The target is a YcfA family protein.

Target sequence: MVTRDFSGYDVMKVLVNKGNFERTRVRGDHVRLEWVHPDGSDVETRHVTVPLHDRVRVGTLRQIAENAGAKEFDAFCRWVDRNR

Starting nanobody, numbered sequentially along the chain: EVQLLESGGGEVQPGGSLRLSCAASGFQFSSYDMSWYRQAPGKQREWVSTILAGGSTYYAESVKGRFTISRDNAKNTLYLQMSSLRAEDTAVYYCAKAFFSLGGNPHHESLYDYWGQGTLVTVKP

Modelled complex:
Amino acid sequence: MVTRDFSGYDVMKVLVNKGNFERTRVRGDHVRLEWVHPDGSDVETRHVTVPLHDRVRVGTLRQIAENAGAKEFDAFCRWVDRNR
Amino acid sequence: EVQLLESGGGEVQPGGSLRLSCAASGFQFSSYDMSWYRQAPGKQREWVSTILAGGSTYYAESVKGRFTISRDNAKNTLYLQMSSLRAEDTAVYYCAKAFFSLGGNPHHESLYDYWGQGTLVTVKP
Repeated sequence: MVTRDFSGYDVMKVLVNKGNFERTRVRGDHVRLEWVHPDGSDVETRHVTVPLHDRVRVGTLRQIAENAGAKEFDAFCRWVDRNR
Repeated sequence: EVQLLESGGGEVQPGGSLRLSCAASGFQFSSYDMSWYRQAPGKQREWVSTILAGGSTYYAESVKGRFTISRDNAKNTLYLQMSSLRAEDTAVYYCAKAFFSLGGNPHHESLYDYWGQGTLVTVKP
């Protein structure tokens, strides 16, 4: 069983520090993160919006993982847990 | 349970060739990006090559033109054909399964959730 209990700050920090995302904008309690393909933005760009809540709902966490490029939700959760 | 089992390492003379294999099980191999890394004595593990699920290949500058990564999805096997081997290629070689879509060149070792135990390649001085 892998934990799915993360704050938005945990998720944001791991995506930035280990996932090569950059913060682009903060609006209220949400941060927008962007990953740009190393060969250029016209090749691929990924966008993730992270709610900076003390606990991110599981459905939102699944959407974050998918938009970030994770192939498996449980692997994403283990990765956040290991690196937070 | 995911398993990655490397084989094909050994001793060779400079200029020689080896073919490494990585037998994969416990996941849908054809759906995942795969990489080779290597670690020489006293050095940090370094990226060697990546093959995407779609077949695109990428190489570290130090191995371009000498190494070829390939995959056989029917046999769940990743390969690294090494030629024109040099003393600096001496290392333990690891295959690794990414849980992220890598998009191109490798980013960070943490994007790989499973690693093999490694196979030793020794290129004699």

All structures and binding effects here are computed predictions, not measurements.

## Step 1: L111Y

The binder's L111, in CDR3, rests against target W79. The L111Y variant's affinity is estimated to be close to that of the starting design, which remains the running best. Tyrosine instead touches target G19 and hydrogen-bonds to its backbone, apparently an even trade.

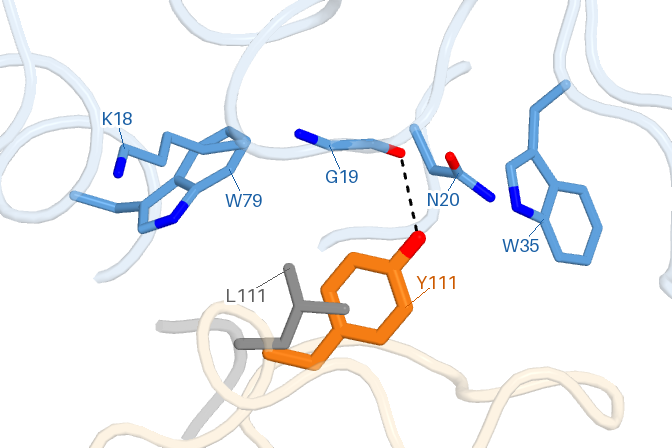
L111Y, with the old side chain in gray, the new in orange, and target K18, G19, N20, W35 and W79 in blue. Here and below, any dashes link polar atoms that lie close in one sampled model; a bond that most other predictions lack is treated as absent in the text.

## Step 2: Y32W

In CDR1, Y32 lies against target K71 and E72 and hydrogen-bonds to E72. Following Y32W, the binder is predicted to bind less tightly. The variant cannot be placed reliably, so it is only an inference that the larger ring fits poorly.

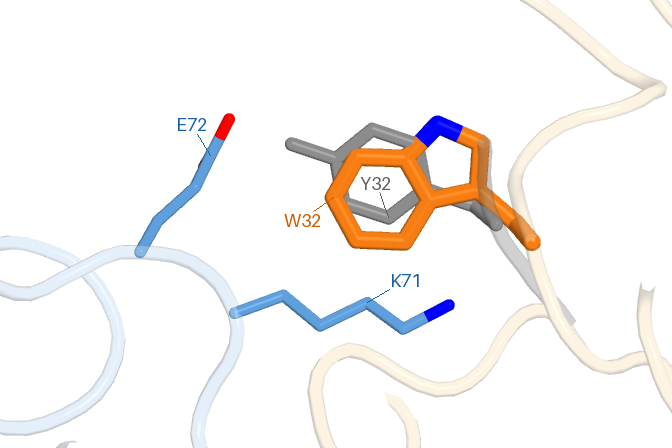
Y32W beside target K71 and E72.

## Step 3: Y32F

Y32F removes the hydroxyl that bonds to target E72 but keeps the ring that meets K71 and E72. Given this substitution, binding is expected to improve greatly, and the variant becomes the running best. F32 retains the ring contacts, while binder K97 gains a salt bridge to E72. Losing the hydroxyl may free that carboxylate for a charged partner.

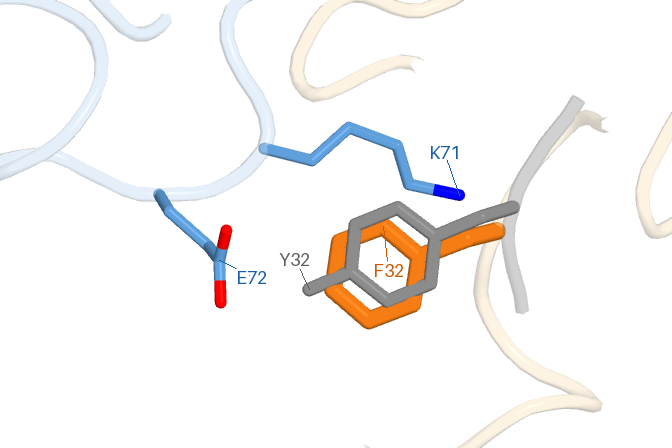
Y32F with target K71 and E72.

## Step 4: F32D

F32D replaces the ring lying against target K71 and E72 with a short acidic side chain. The variant's affinity is estimated to be far lower than that of the running best. No dependable structure emerges, but aspartate probably gives up the packing and repels E72.

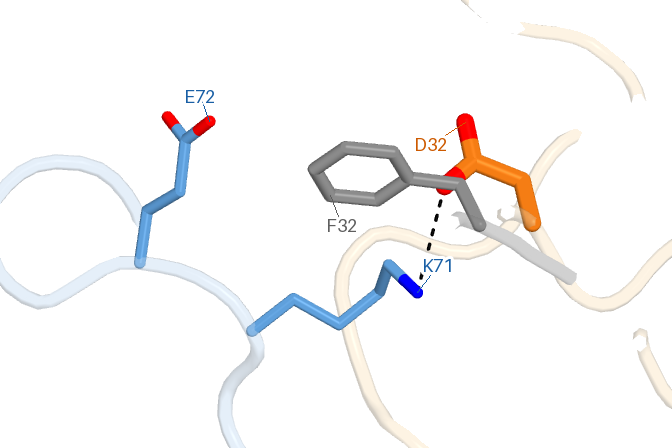
F32D near target K71 and E72.

## Step 5: F99S

In CDR3, F99 nestles against the target's helical A75, F76 and W79, and its backbone hydrogen-bonds to that of K71. Following F99S, the binder is predicted to bind far less tightly. Its placement is uncertain, though serine is presumably too small and polar to cover this hydrophobic patch.

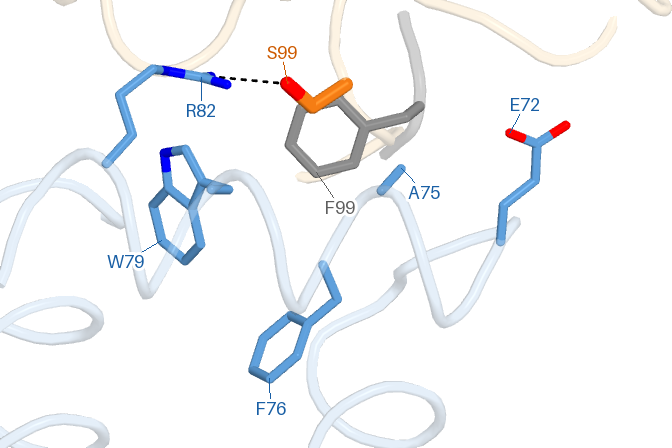
F99S with target A75, F76 and W79.

## Step 6: S101A

The backbone of CDR3 residue S101 hydrogen-bonds to target R46 and to the backbone of G69. Given S101A, binding is expected to be greatly diminished. There is no reliable bound arrangement, and the old contacts do not explain the loss, since alanine could make the same backbone bonds. The hydroxyl may help shape the loop.

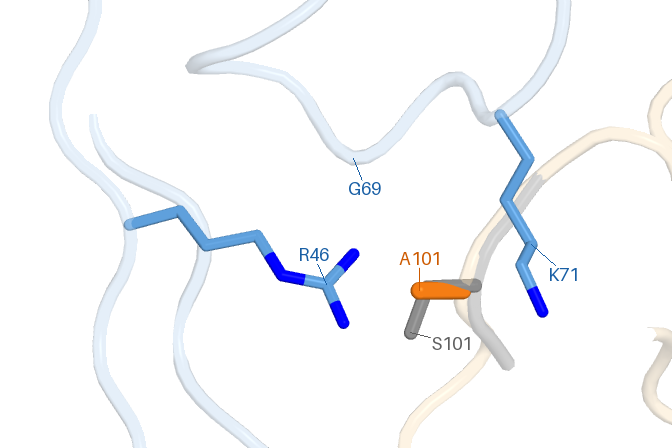
S101A among target R46, G69 and K71.

## Step 7: S101L

S101L puts a bulky hydrophobic side chain where serine's backbone bonds to target R46 and G69. This variant's estimated affinity is far below that of the running best. Again the complex is poorly defined. With both alanine and leucine disfavored, the missing hydroxyl is a plausible common cause.

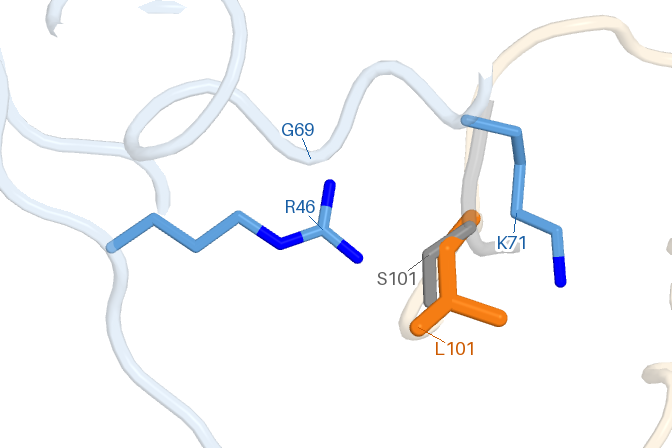
S101L with target R46, G69 and K71.

## Step 8: H108I

H108, in CDR3, leans on target K18. Following H108I, the binder is predicted to bind more tightly, and the substitution joins Y32F in the running best. I108 contacts target N20. Binder D33 gains a salt bridge to target K71, and binder N105 gains contact with target W35 and a hydrogen bond to the V36 backbone. Target W79 loses its contact with binder L111 and its bond to the S110 side chain. The benefit may come from this wider rearrangement as much as from isoleucine itself.

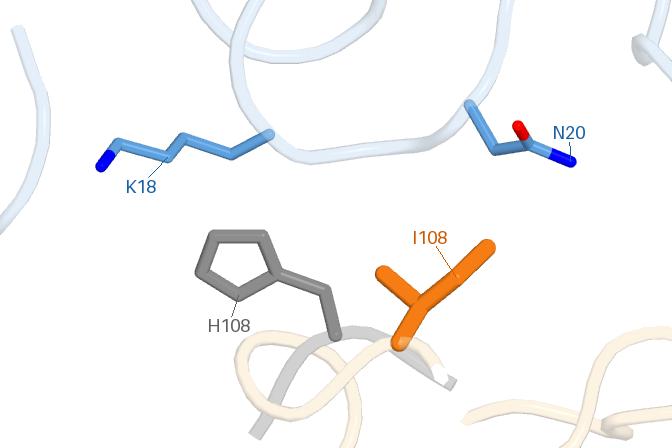
H108I beside target K18 and N20.

## Step 9: N105L

CDR3 residue N105 now touches target W35, H37 and P38 and bonds to the V36 backbone. Given N105L, weaker binding is expected. Leucine meets target N20, W35 and P38, and binder H107 loses contact with P38. The likely cost is the bond to V36, which a nonpolar side chain cannot make.

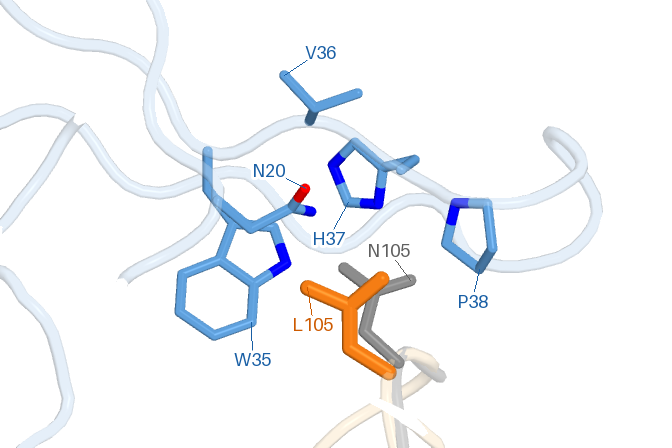
N105L with target N20, W35, V36 and P38.

## Step 10: S110T

In CDR3, S110 hydrogen-bonds to the backbone of target K18 and, through its own backbone, to W79. The S110T variant's affinity is estimated to be lower than that of the running best. Threonine keeps these bonds and adds contact with K18. Binder L111 returns to target W79, while binder H107 leaves target P38. These contacts do not clearly explain the decline.

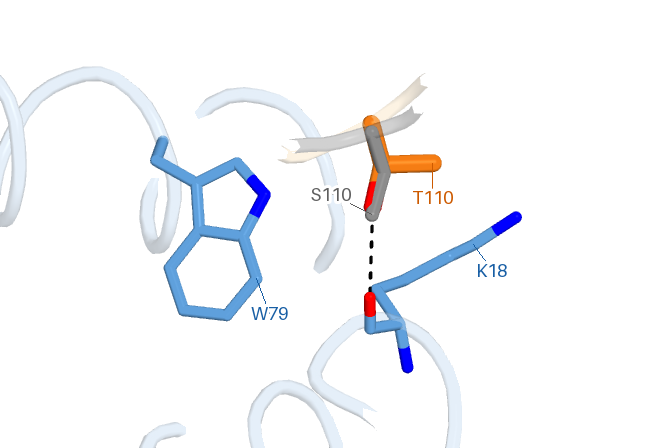
S110T near target K18 and W79.

## Step 11: F100Y

The CDR3 ring F100 sits against target A68, G69, A70, F76 and W79. Following F100Y, the binder is predicted to hold the target less tightly. Tyrosine keeps the same neighbors, although binder H107 loses target P38. The added hydroxyl probably pays a penalty for entering a largely nonpolar site without gaining a hydrogen bond.

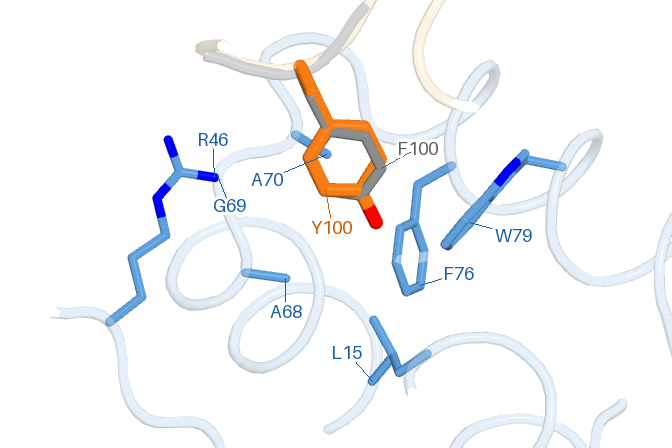
F100Y among target A68, G69, A70, F76 and W79.

## Step 12: N105E

N105E lengthens and charges the side chain that meets target W35, H37, P38 and the V36 backbone. Given this substitution, much weaker binding is expected. Glutamate hydrogen-bonds to target N20 and W35 and touches P38, and binder S110 and L111 recover their lost contacts with target W79. However, the V36 bond disappears, as do the links from binder D33 to target K71 and binder H107 to P38. As with leucine, losing V36 may matter, and partly burying a charge could add to the cost.

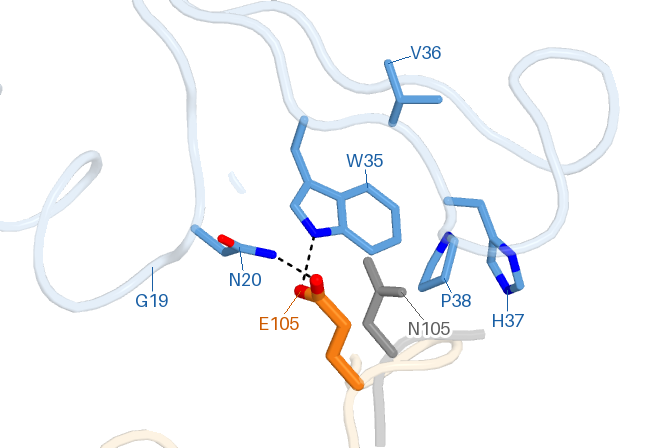
N105E with target N20, W35, V36 and P38.

## Step 13: G104A

G104, in CDR3, only grazes target E44. The G104A variant's affinity is estimated to be higher than that of the running best, so it is carried forward with Y32F+H108I. Alanine settles against target P38 as binder H107 leaves it. The methyl group probably supplies a small hydrophobic contact and may also stiffen the loop.

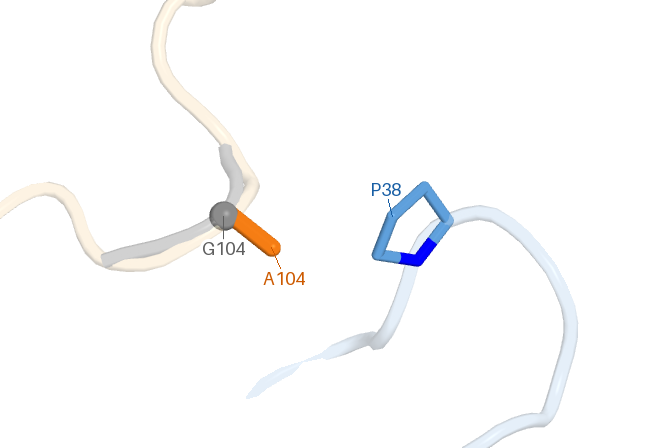
G104A beside target P38.

## Step 14: F99W

F99W enlarges the ring that covers target A75, F76 and W79. Following this substitution, the binder is predicted to bind far less tightly. Tryptophan keeps those contacts and the backbone bond to K71, and adds target A70. But binder F100 loses target F76 and W79, and binder A104 shifts from target P38 to H37. The larger ring seems to crowd its neighbor off the shared patch.

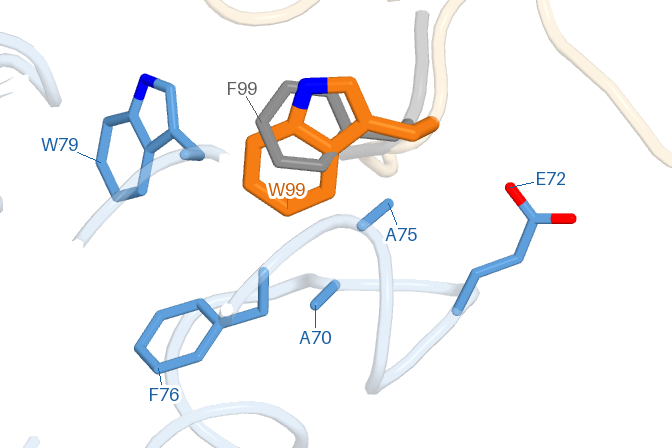
F99W with target A70, A75, F76 and W79.

## Step 15: S110E

Binder S110 now touches target K18, bonds to its backbone, and bonds to W79 through both side chain and backbone. Given S110E, binding is expected to fall sharply. The variant has no trustworthy placement. Together with the threonine result, this suggests that the site suits a very small polar residue.

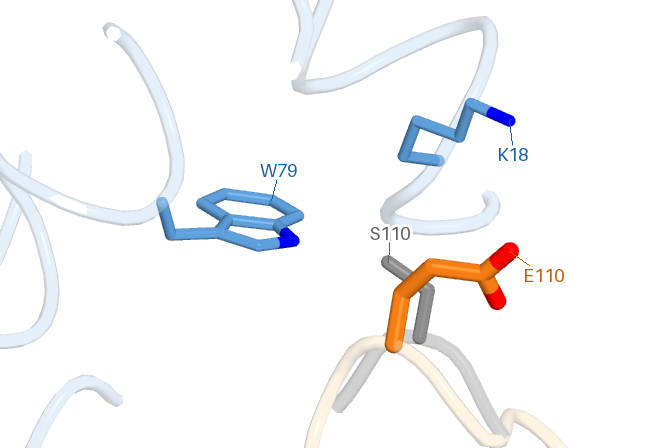
S110E near target K18 and W79.

## Step 16: F99Y

F99Y adds a hydroxyl to the ring facing target A75, F76 and W79. The variant's estimated affinity is far lower than that of the running best. Its contacts cannot be assigned with confidence. Since serine and tryptophan also fare badly, the site likely needs both the size and the nonpolar character of phenylalanine.

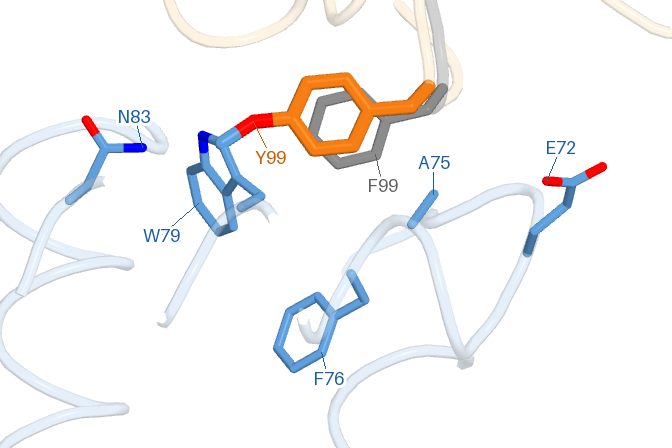
F99Y with target A75, F76, W79 and N83.

## Step 17: S101L

S101L is now made on the Y32F+G104A+H108I background, where serine's backbone still bonds to target R46 and G69. Following it, the binder is predicted to bind far less tightly. Leucine keeps those bonds and touches target K71, but other parts of the loop shift. Binder A104 loses target P38, binder N105 trades its V36 bond for contact with target H37, and binder S110 no longer rests against target K18. This supports the inference that serine holds CDR3 in shape.

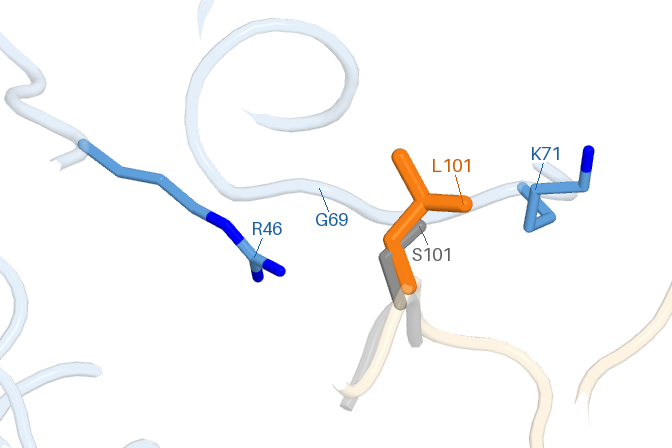
S101L among target R46, G69 and K71.

## The resulting design

The overall best is Y32F+G104A+H108I, predicted to bind far more tightly than the start, with a confidently modeled interface.

Final sequence: EVQLLESGGGEVQPGGSLRLSCAASGFQFSSFDMSWYRQAPGKQREWVSTILAGGSTYYAESVKGRFTISRDNAKNTLYLQMSSLRAEDTAVYYCAKAFFSLGANPHIESLYDYWGQGTLVTVKP

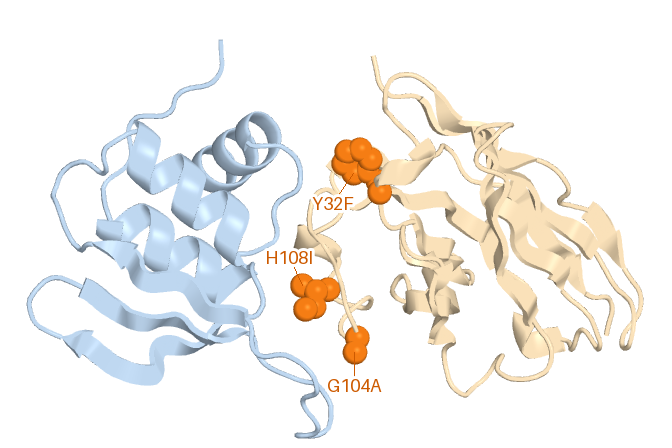
The final complex, with the target in pale blue, the binder in pale orange, and side chains that differ from the start as orange spheres.

## What this target wants

The predictions favor phenylalanine at binder positions 99 and 100, sharing the hydrophobic surface around target F76 and W79, with backbone bonds from F99 and S101 securing the loop to target K71, G69 and R46. In CDR1 they favor phenylalanine at 32, against target K71 and E72, which form salt bridges with binder D33 and K97 respectively.

Along the rest of CDR3, they favor serine at 101 and 110, alanine at 104 against target P38, asparagine at 105 bonding to the target's V36 backbone, and isoleucine at 108 beside target N20. Position 111 accepts leucine or tyrosine, at least in the starting design.

The predictions argue against larger or hydroxylated rings at binder positions 32 and 99, serine at 99, tyrosine at 100, and acidic side chains at 32, 105 and 110. They also disfavor nonpolar replacements at 101 and 105, and even the extra methyl of threonine at 110. A new local contact is a poor guide by itself, since several variants gain one while predicted binding falls.